# Side-chain swaps in a nanobody against MoaD

The target is the molybdopterin biosynthesis protein MoaD from the Azotobacter group.

Target sequence: MPTLFVPAPFRKSVEDLSRLEVGAGSVSALLREVDTRYPGFNAQLHGPDGSVKKYIRIFVNGKDIKALDGMETALDTRDEVFIVSAMAGG

Starting nanobody, numbered sequentially along the chain: EVQLLESGGGLVQPGGSLRLSCAASGRTISSYRMAWFRQAPGKERELVSEIRSDGSTDYADSVKGRFTISRDNSKNTLYLQMNSLKPEDTAVYYCNALEVRPSSITQYWGQGTLVTVSS

Here is the predicted structure of the unmutated complex.
């Protein structure tokens, strides 16, 4: 299963876990599955207009999804998905 | 460790220009993803522009055509050229670097430089 790496500001919404294994075929599907398990998770990623907040960046295997297929970026079982937030220092 | 130091902020009239610099020390940043963020009073910090190690760039819609991000690897320095400045551009501007490793992403920040656009 793909692994989601959760930045510190979001960990309280996922039982303080820093990583989750999530069965999903795309980034968008992964985020929906996490929100299903932990209601309110996706609300932290989106602004009032429903788009991803401007200080949130998402990487798959070290590549920004903007350079891939965005939210429809395909995931394999060993893929590593990182959410990076400007609200966390260091 | 990487240390980032911004400079070039100041007070400027609408329509004016400024060039921000972010000097990096400690490590060479040529392979890092570099970015400018800004935060206006009472607002969330937002991405302004970024430049990848391959030289490709992105801009927030609000600054496209007015701002230009660039990098000089020989000086280990990131730049933001800001033209046609508007009062809405008033913010503290932060330099950001991401070091991407196989199993981790490390984020570095500067202390910020204030840009005020006012008559």
């Amino acid at each position: 299963m793909p692994t989601l790496f959760v930045p510190a500001p979001f960990r309280k919404s996922v039982e303080d876990l820093s990583r989750l294994e999530v069965g999903a075929g795309s980034v968008s599907a992964l985020l929906r599955e996490v929100d299903t398990r932990y209601p309110g998770f996706n609300a932290q990623l989106h602004g009032p207009d429903g788009s991803v907040k401007k200080y949130i960046r998402i990487f798959v295997n070290g590549k920004d999804i903007k350079a891939l297929d965005g939210m429809e970026t395909a995931l394999d079982t060993r893929d590593e998905v990182f959410i990076v937030s400007a609200m966390a220092g260091g | 460790e990487v240390q980032l130091l911004e400079s070039g902020g100041g007070l400027v009239q609408p329509g004016g220009s400024l060039r921000l610099s972010c000097a990096a020390s400690g490590r060479t940043i040529s392979s890092y993803r570099m970015a400018w963020f800004r935060q206006a009073p009472g607002k969330e910090r937002e991405l302004v522009s970024e430049i990848r190690s391959d030289g490709s760039t992105d801009y927030a819609d609000s600054v496209k055509g007015r701002f230009t991000i660039s990098r000089d690897n020989s000086k280990n320095t990131l730049y933001l050229q800001m033209n046609s400045l508007k009062p809405e551009d008033t913010a503290v501007y932060y330099c950001n670097a991401l070091e991407v490793r196989p199993s981790s992403i490390t984020q570095y920040w500067g202390q910020g430089t204030l840009v005020t656009v006012s008559s």

All structures and binding outcomes described here come from computation, not from measurement.

## Trial 1: R52→D

The R52→D variant, altered in CDR2, is predicted to bind the target better than the starting design. Neither side chain holds a steady target contact. Elsewhere, binder L47 gains a backbone-to-backbone hydrogen bond with target K54, while binder E44 loses its salt bridge to target K53. Trading a positive charge for a negative one may suit the target's lysines, though no direct pairing shows this. The variant becomes the running best.

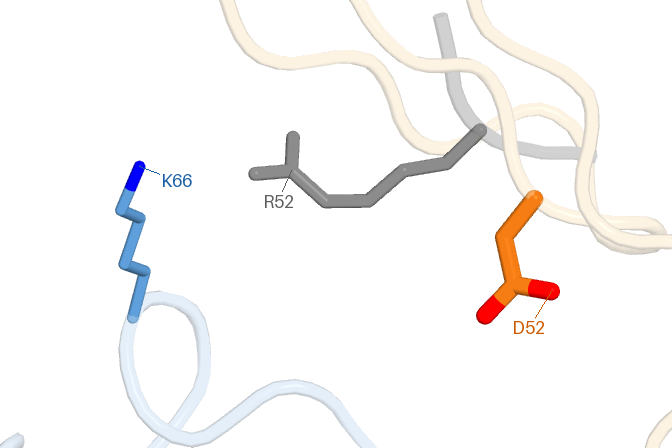
R52→D with target K66, showing the old side chain in gray, the new one in orange and the target in blue. Here and below, any dashes link polar atoms that lie close in one sampled model; the text goes by what most predictions agree on, which may be fewer bonds.

## Trial 2: I105→V

With I105→V in CDR3, predicted binding suffers. Isoleucine lies against F59, F82 and V84, a hydrophobic patch on the target's strands. Valine, one carbon shorter, keeps F82 and V84 but no longer reaches F59. Binder E46 and L47 also lose their contacts with target K54. The patch appears to need the longer side chain, and I105 stays.

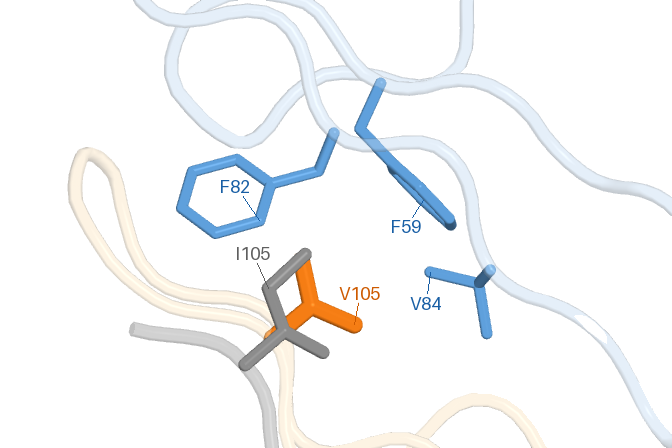
I105→V with target F59, F82 and V84.

## Trial 3: L98→T

On this prediction, L98→T in CDR3 would make binding much weaker. Leucine rests against target R57 and F59, whereas threonine only hydrogen-bonds to R57. Binder Q107 gains contact with target V84, but binder R33 loses its salt bridge to target D64. A small polar group seems a poor substitute for nonpolar cover over the phenylalanine ring. L98 is retained.

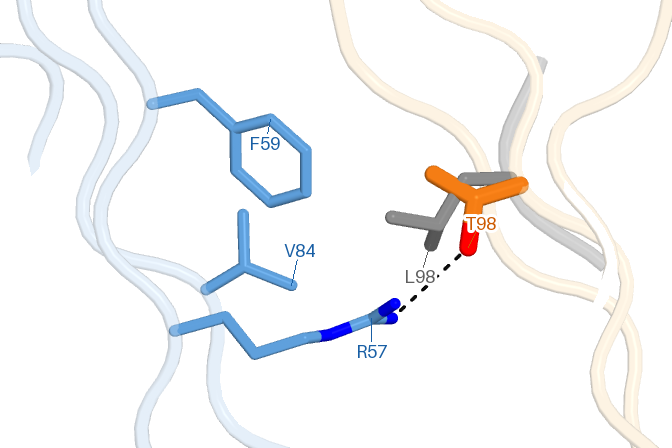
L98→T with target R57, F59 and V84.

## Trial 4: S104→G

What S104→G does in the model is sharply reduce binding. Serine and glycine alike only graze target F82 from this CDR3 position, but the neighboring binder residue, S103, loses a hydrogen bond to target E80. Glycine allows more backbone freedom, so it may loosen the stretch of loop that presents S103. The swap is dropped.

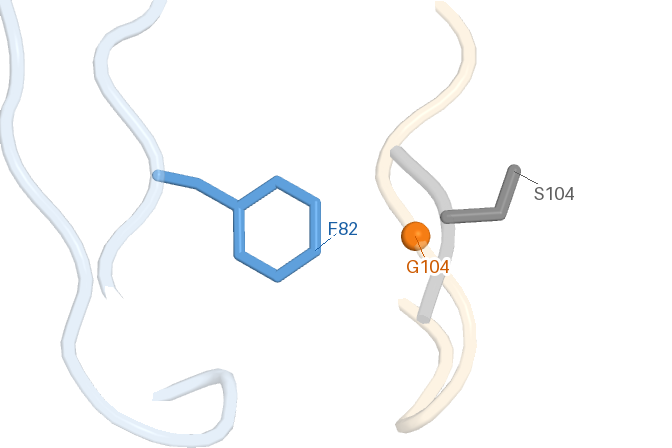
S104→G with target F82.

## Trial 5: D58→N

Adding D58→N to the binder's CDR2 should make binding weaker. Both residues sit just within reach of K66, on a target helix, and no contact changes. Asparagine has nearly the shape of aspartate without its charge, so a loose attraction to the lysine may be what is lost. The running best keeps D58.

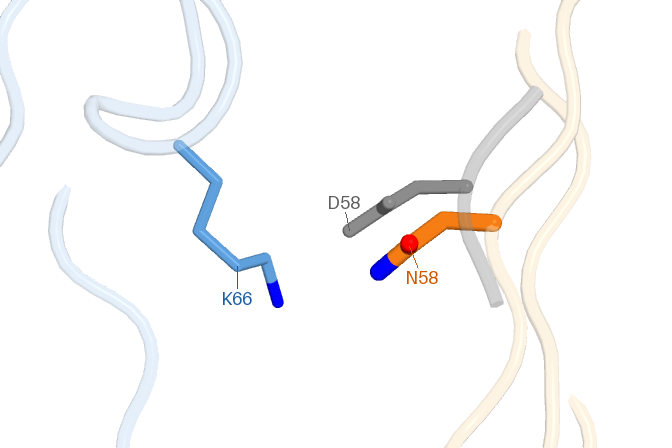
D58→N with target K66.

## Trial 6: S31→N and D52→R

The variant carrying S31→N in CDR1 and D52→R in CDR2 is predicted to be a worse binder than the running best. Neither position has a steady target contact before or after. Binder R33 gains close contact with target D64, while the backbone hydrogen bond between binder L47 and target K54 disappears. That bond arrived with D52 in trial 1, so the return to arginine plausibly contributes, although the effect of S31→N cannot be separated. Neither swap is kept.

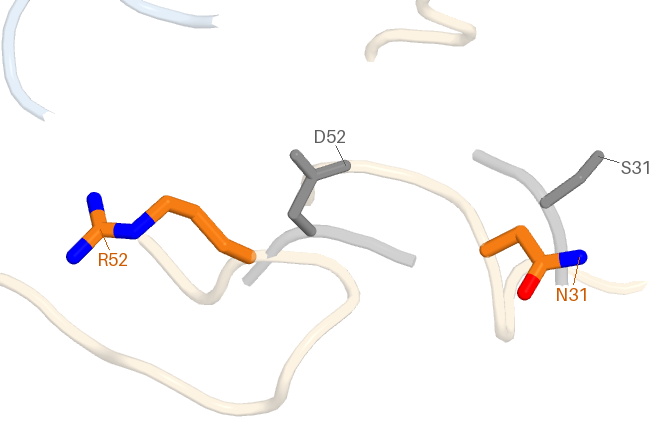
D52→R and S31→N, with no target residue near enough to be drawn.

## Trial 7: N96→G and S104→Y

When N96→G and S104→Y are combined in CDR3, computed binding suffers greatly. In the running best, N96 hydrogen-bonds to target R57 and S104 skims target F82. The variant cannot be placed reliably on the target, so its contacts are unknown. Glycine removes a partner for the arginine and tyrosine adds bulk to the loop; either or both could be responsible. Both swaps are discarded.

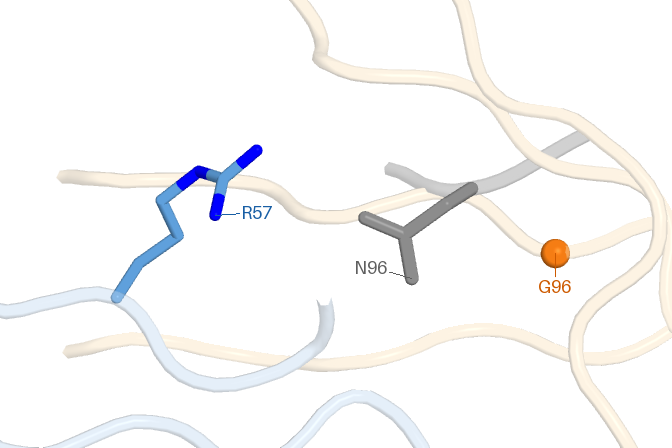
N96→G with target R57.

## Trial 8: L98→K

On this prediction, L98→K in CDR3 would weaken binding severely. No dependable binding arrangement emerges for the variant. Lysine would put a positive charge where leucine meets target R57 and F59, probably repelling the former and covering the latter poorly. Together with the threonine result, this suggests that position 98 needs a nonpolar side chain. Leucine stays.

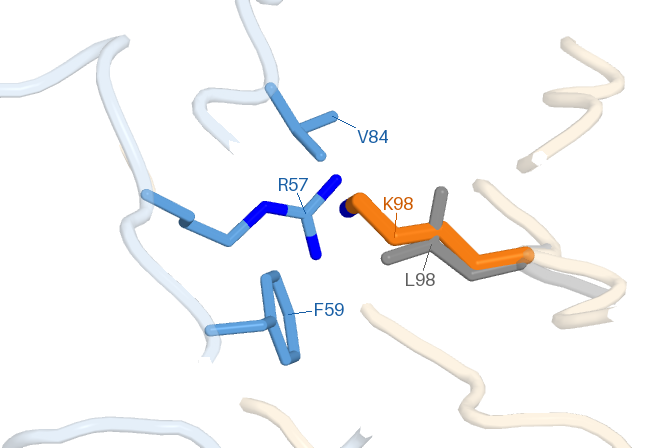
L98→K, overlaid on the earlier design's pose, with target R57, F59 and V84.

## Trial 9: E50→L

The modelled effect of E50→L in CDR2 is to reduce binding drastically. Glutamate forms a salt bridge with target R57, despite lying near the like-charged target D64. With leucine, the position of the nanobody on the target is uncertain. Pairing with R57 seems to outweigh any repulsion from D64, and a hydrocarbon side chain can satisfy neither charge. E50 remains.

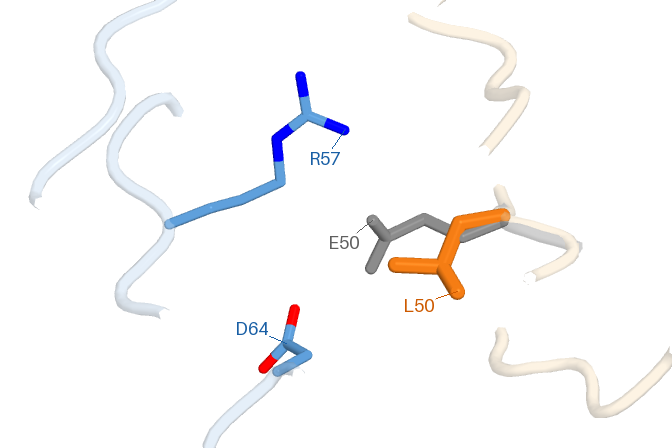
E50→L, overlaid on the earlier design's pose, with target R57 and D64.

## Trial 10: R33→P and E99→D

Adding R33→P in CDR1 and E99→D in CDR3 should make binding tighter. Binder R33 contacts target F59 and forms a salt bridge with target D64, but also brings its positive charge close to target R57. Proline only brushes target F59 and G62. Position 99 has no steady target contact with either acid.

The surrounding interface shifts. Binder D52 and D54 now form salt bridges with target K63, and binder E50 settles against target D64. Meanwhile, binder L98 loses contact with target R57, binder I105 leaves target V84, and binder Q107 loses its hydrogen bond to R57. Relief of the arginine–arginine repulsion and the new pairing with K63 could explain the gain, but neither swap is tested alone. Both enter the running best.

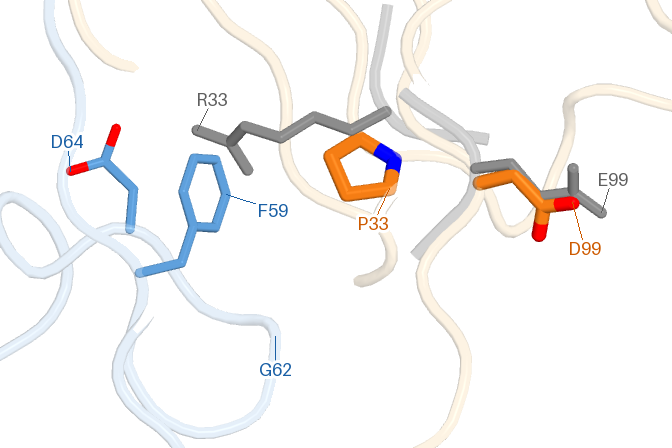
R33→P and E99→D with target F59, G62 and D64.

## Trial 11: S104→D

The S104→D variant is expected to bind the target less well than the running best. Like serine, aspartate makes only marginal contact with target F82, but the adjacent binder residue, I105, loses target F59. As with glycine, the visible cost falls on a CDR3 neighbor, suggesting that position 104 influences how the loop sits. The swap is not kept.

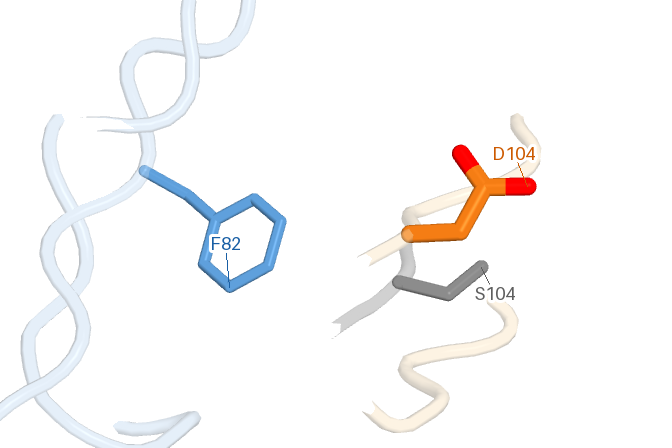
S104→D with target F82.

## Trial 12: P102→R

With P102→R in CDR3, modelled binding declines. Proline sits at the fringe of target E80, and arginine does the same, forming no salt bridge despite its opposite charge. The contacts do not explain the result, though proline's rigidity may help to shape the loop. P102 is retained.

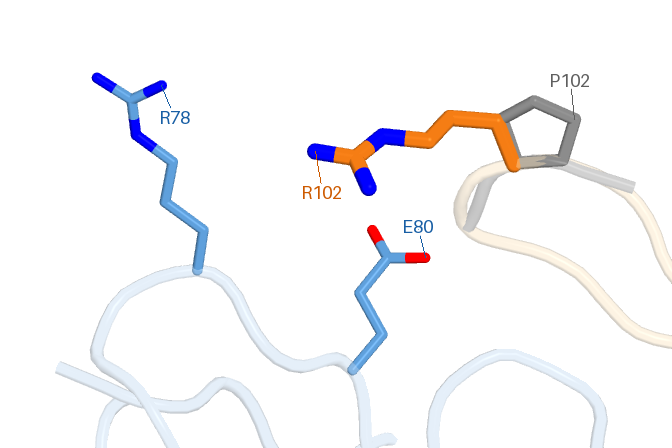
P102→R with target R78 and E80.

## Trial 13: S104→W

On this prediction, S104→W in CDR3 would make binding weaker. The large ring engages target F82 no more than serine does. Binder P33 gains contact with target F59 and binder V100 with target G62, but binder I105 again loses F59. Glycine, aspartate and tryptophan differ widely in size and charge, yet each disturbs a neighbor's contact, which points to a role for serine in loop shape. S104 stays.

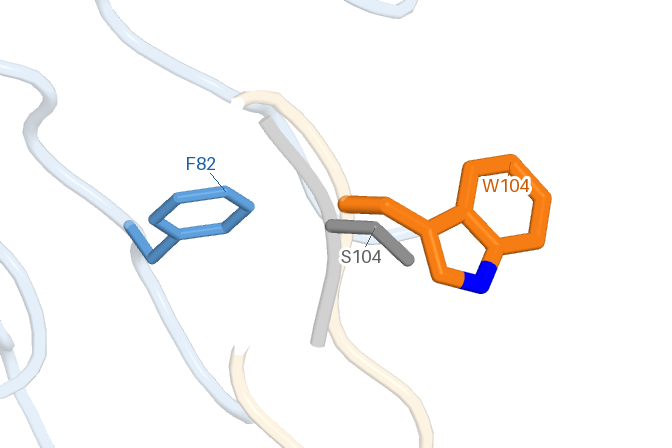
S104→W with target F82.

## Trial 14: A35→Y

What A35→Y in CDR1 does, as computed, is reduce binding. Alanine hardly reaches target R57, whereas tyrosine lies against it. Binder V100 gains contact with target G62, and the contacts of binder I105 with target V84 and binder Q107 with R57 return. However, binder L47 loses contact with R57, and binder E50 loses both its salt bridge to R57 and its contact with target D64.

The ring appears to crowd out the arginine's existing partners. As in trial 9, giving up the E50 salt bridge accompanies a poorer prediction, here despite gains elsewhere. A35 is kept.

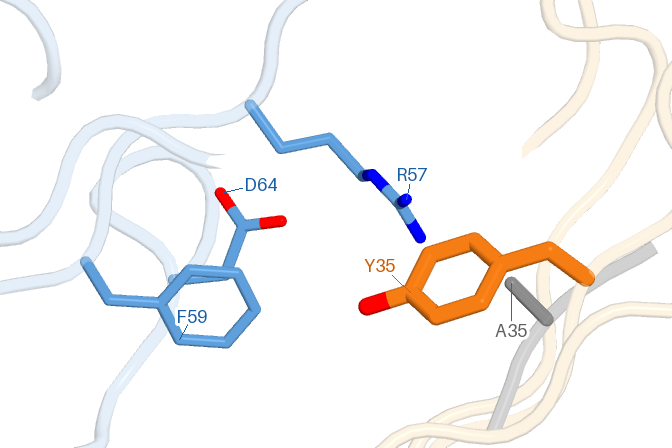
A35→Y with target R57, F59 and D64.

## Trial 15: D58→G and S103→M

Adding D58→G in CDR2 and S103→M in CDR3 should make binding far weaker. In the running best, D58 rests against target K66, while S103 lies against target F5 and hydrogen-bonds to target E80 through both backbone and side chain. The variant yields no trustworthy complex. Glycine removes the charge near K66, and methionine replaces a small hydroxyl-bearing side chain with a long nonpolar one. Their shares of the loss cannot be separated, and neither is carried forward.

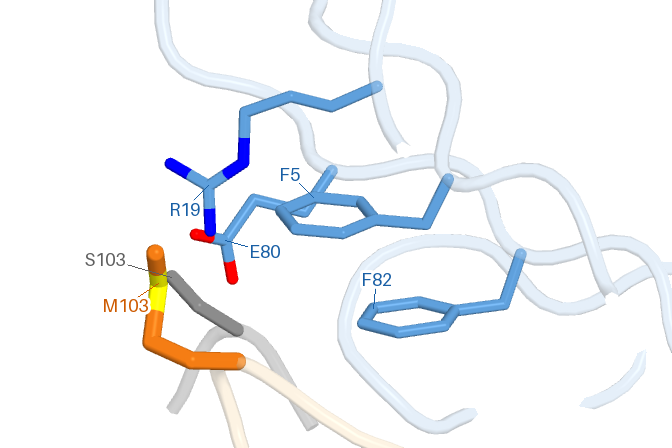
S103→M with target F5, R19, E80 and F82.

## Trial 16: P33→I

The P33→I variant, altered in CDR1, is predicted to be a better binder than the running best. Where proline only skirts target F59 and G62, isoleucine sits firmly against F59. Contacts lost in trial 10 also return: binder L98 meets target R57, binder I105 meets target V84, and binder Q107 hydrogen-bonds to R57 while giving up its own contact with V84. Isoleucine seems to cover the aromatic ring as the original arginine did, without placing a positive charge beside R57. The swap is kept.

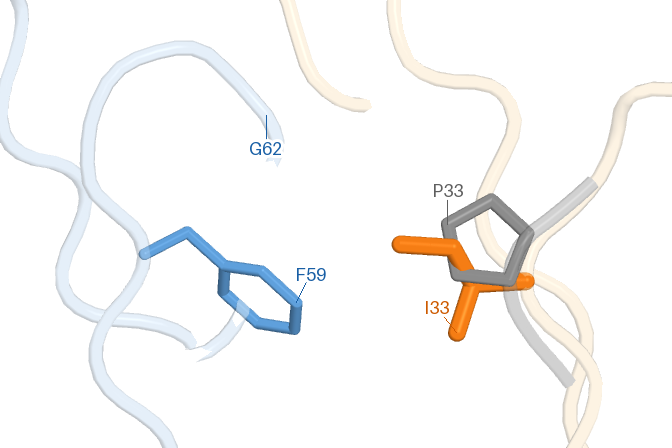
P33→I with target F59 and G62.

## The final design

The best design overall comes from trial 16 and differs from the start by R33→I, R52→D and E99→D. It is predicted to bind far better than the starting nanobody, and its interface is modelled with confidence.

Final sequence: EVQLLESGGGLVQPGGSLRLSCAASGRTISSYIMAWFRQAPGKERELVSEIDSDGSTDYADSVKGRFTISRDNSKNTLYLQMNSLKPEDTAVYYCNALDVRPSSITQYWGQGTLVTVSS

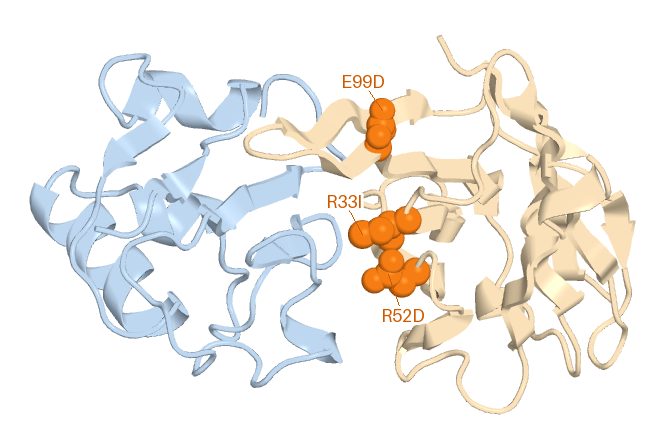
The whole final complex, with the target in pale blue, the binder in pale orange and side chains that differ from the start as orange spheres.

## What the target wants from a binder

The predictions favor nonpolar side chains over the target's F59, F82 and V84 patch. Binder I33, L98 and I105 converge on F59, and I105 extends across the rest. Beside the patch, target R57 is best served by an acid at binder position 50, hydrogen-bonding groups at 96 and 107, and a small residue at 35 that leaves them room.

Around this center, the modelled interface favors binder acids facing target lysines: D52 and D54 at K63, D58 at K66, and E46 at K54. In CDR3, it favors S103 bonded to target E80, flanked by P102 and S104. Framework residues F37, E44, L47 and W109 add contacts with target K54, Y55, R57 and A86, although none of these binder positions is varied.

The predictions argue against positive charge near target R57, anything that breaks its salt bridge with binder E50, and shorter or polar side chains over target F59. They also discourage swaps at binder positions 102 and 104, where even residues that scarcely meet the target appear to matter.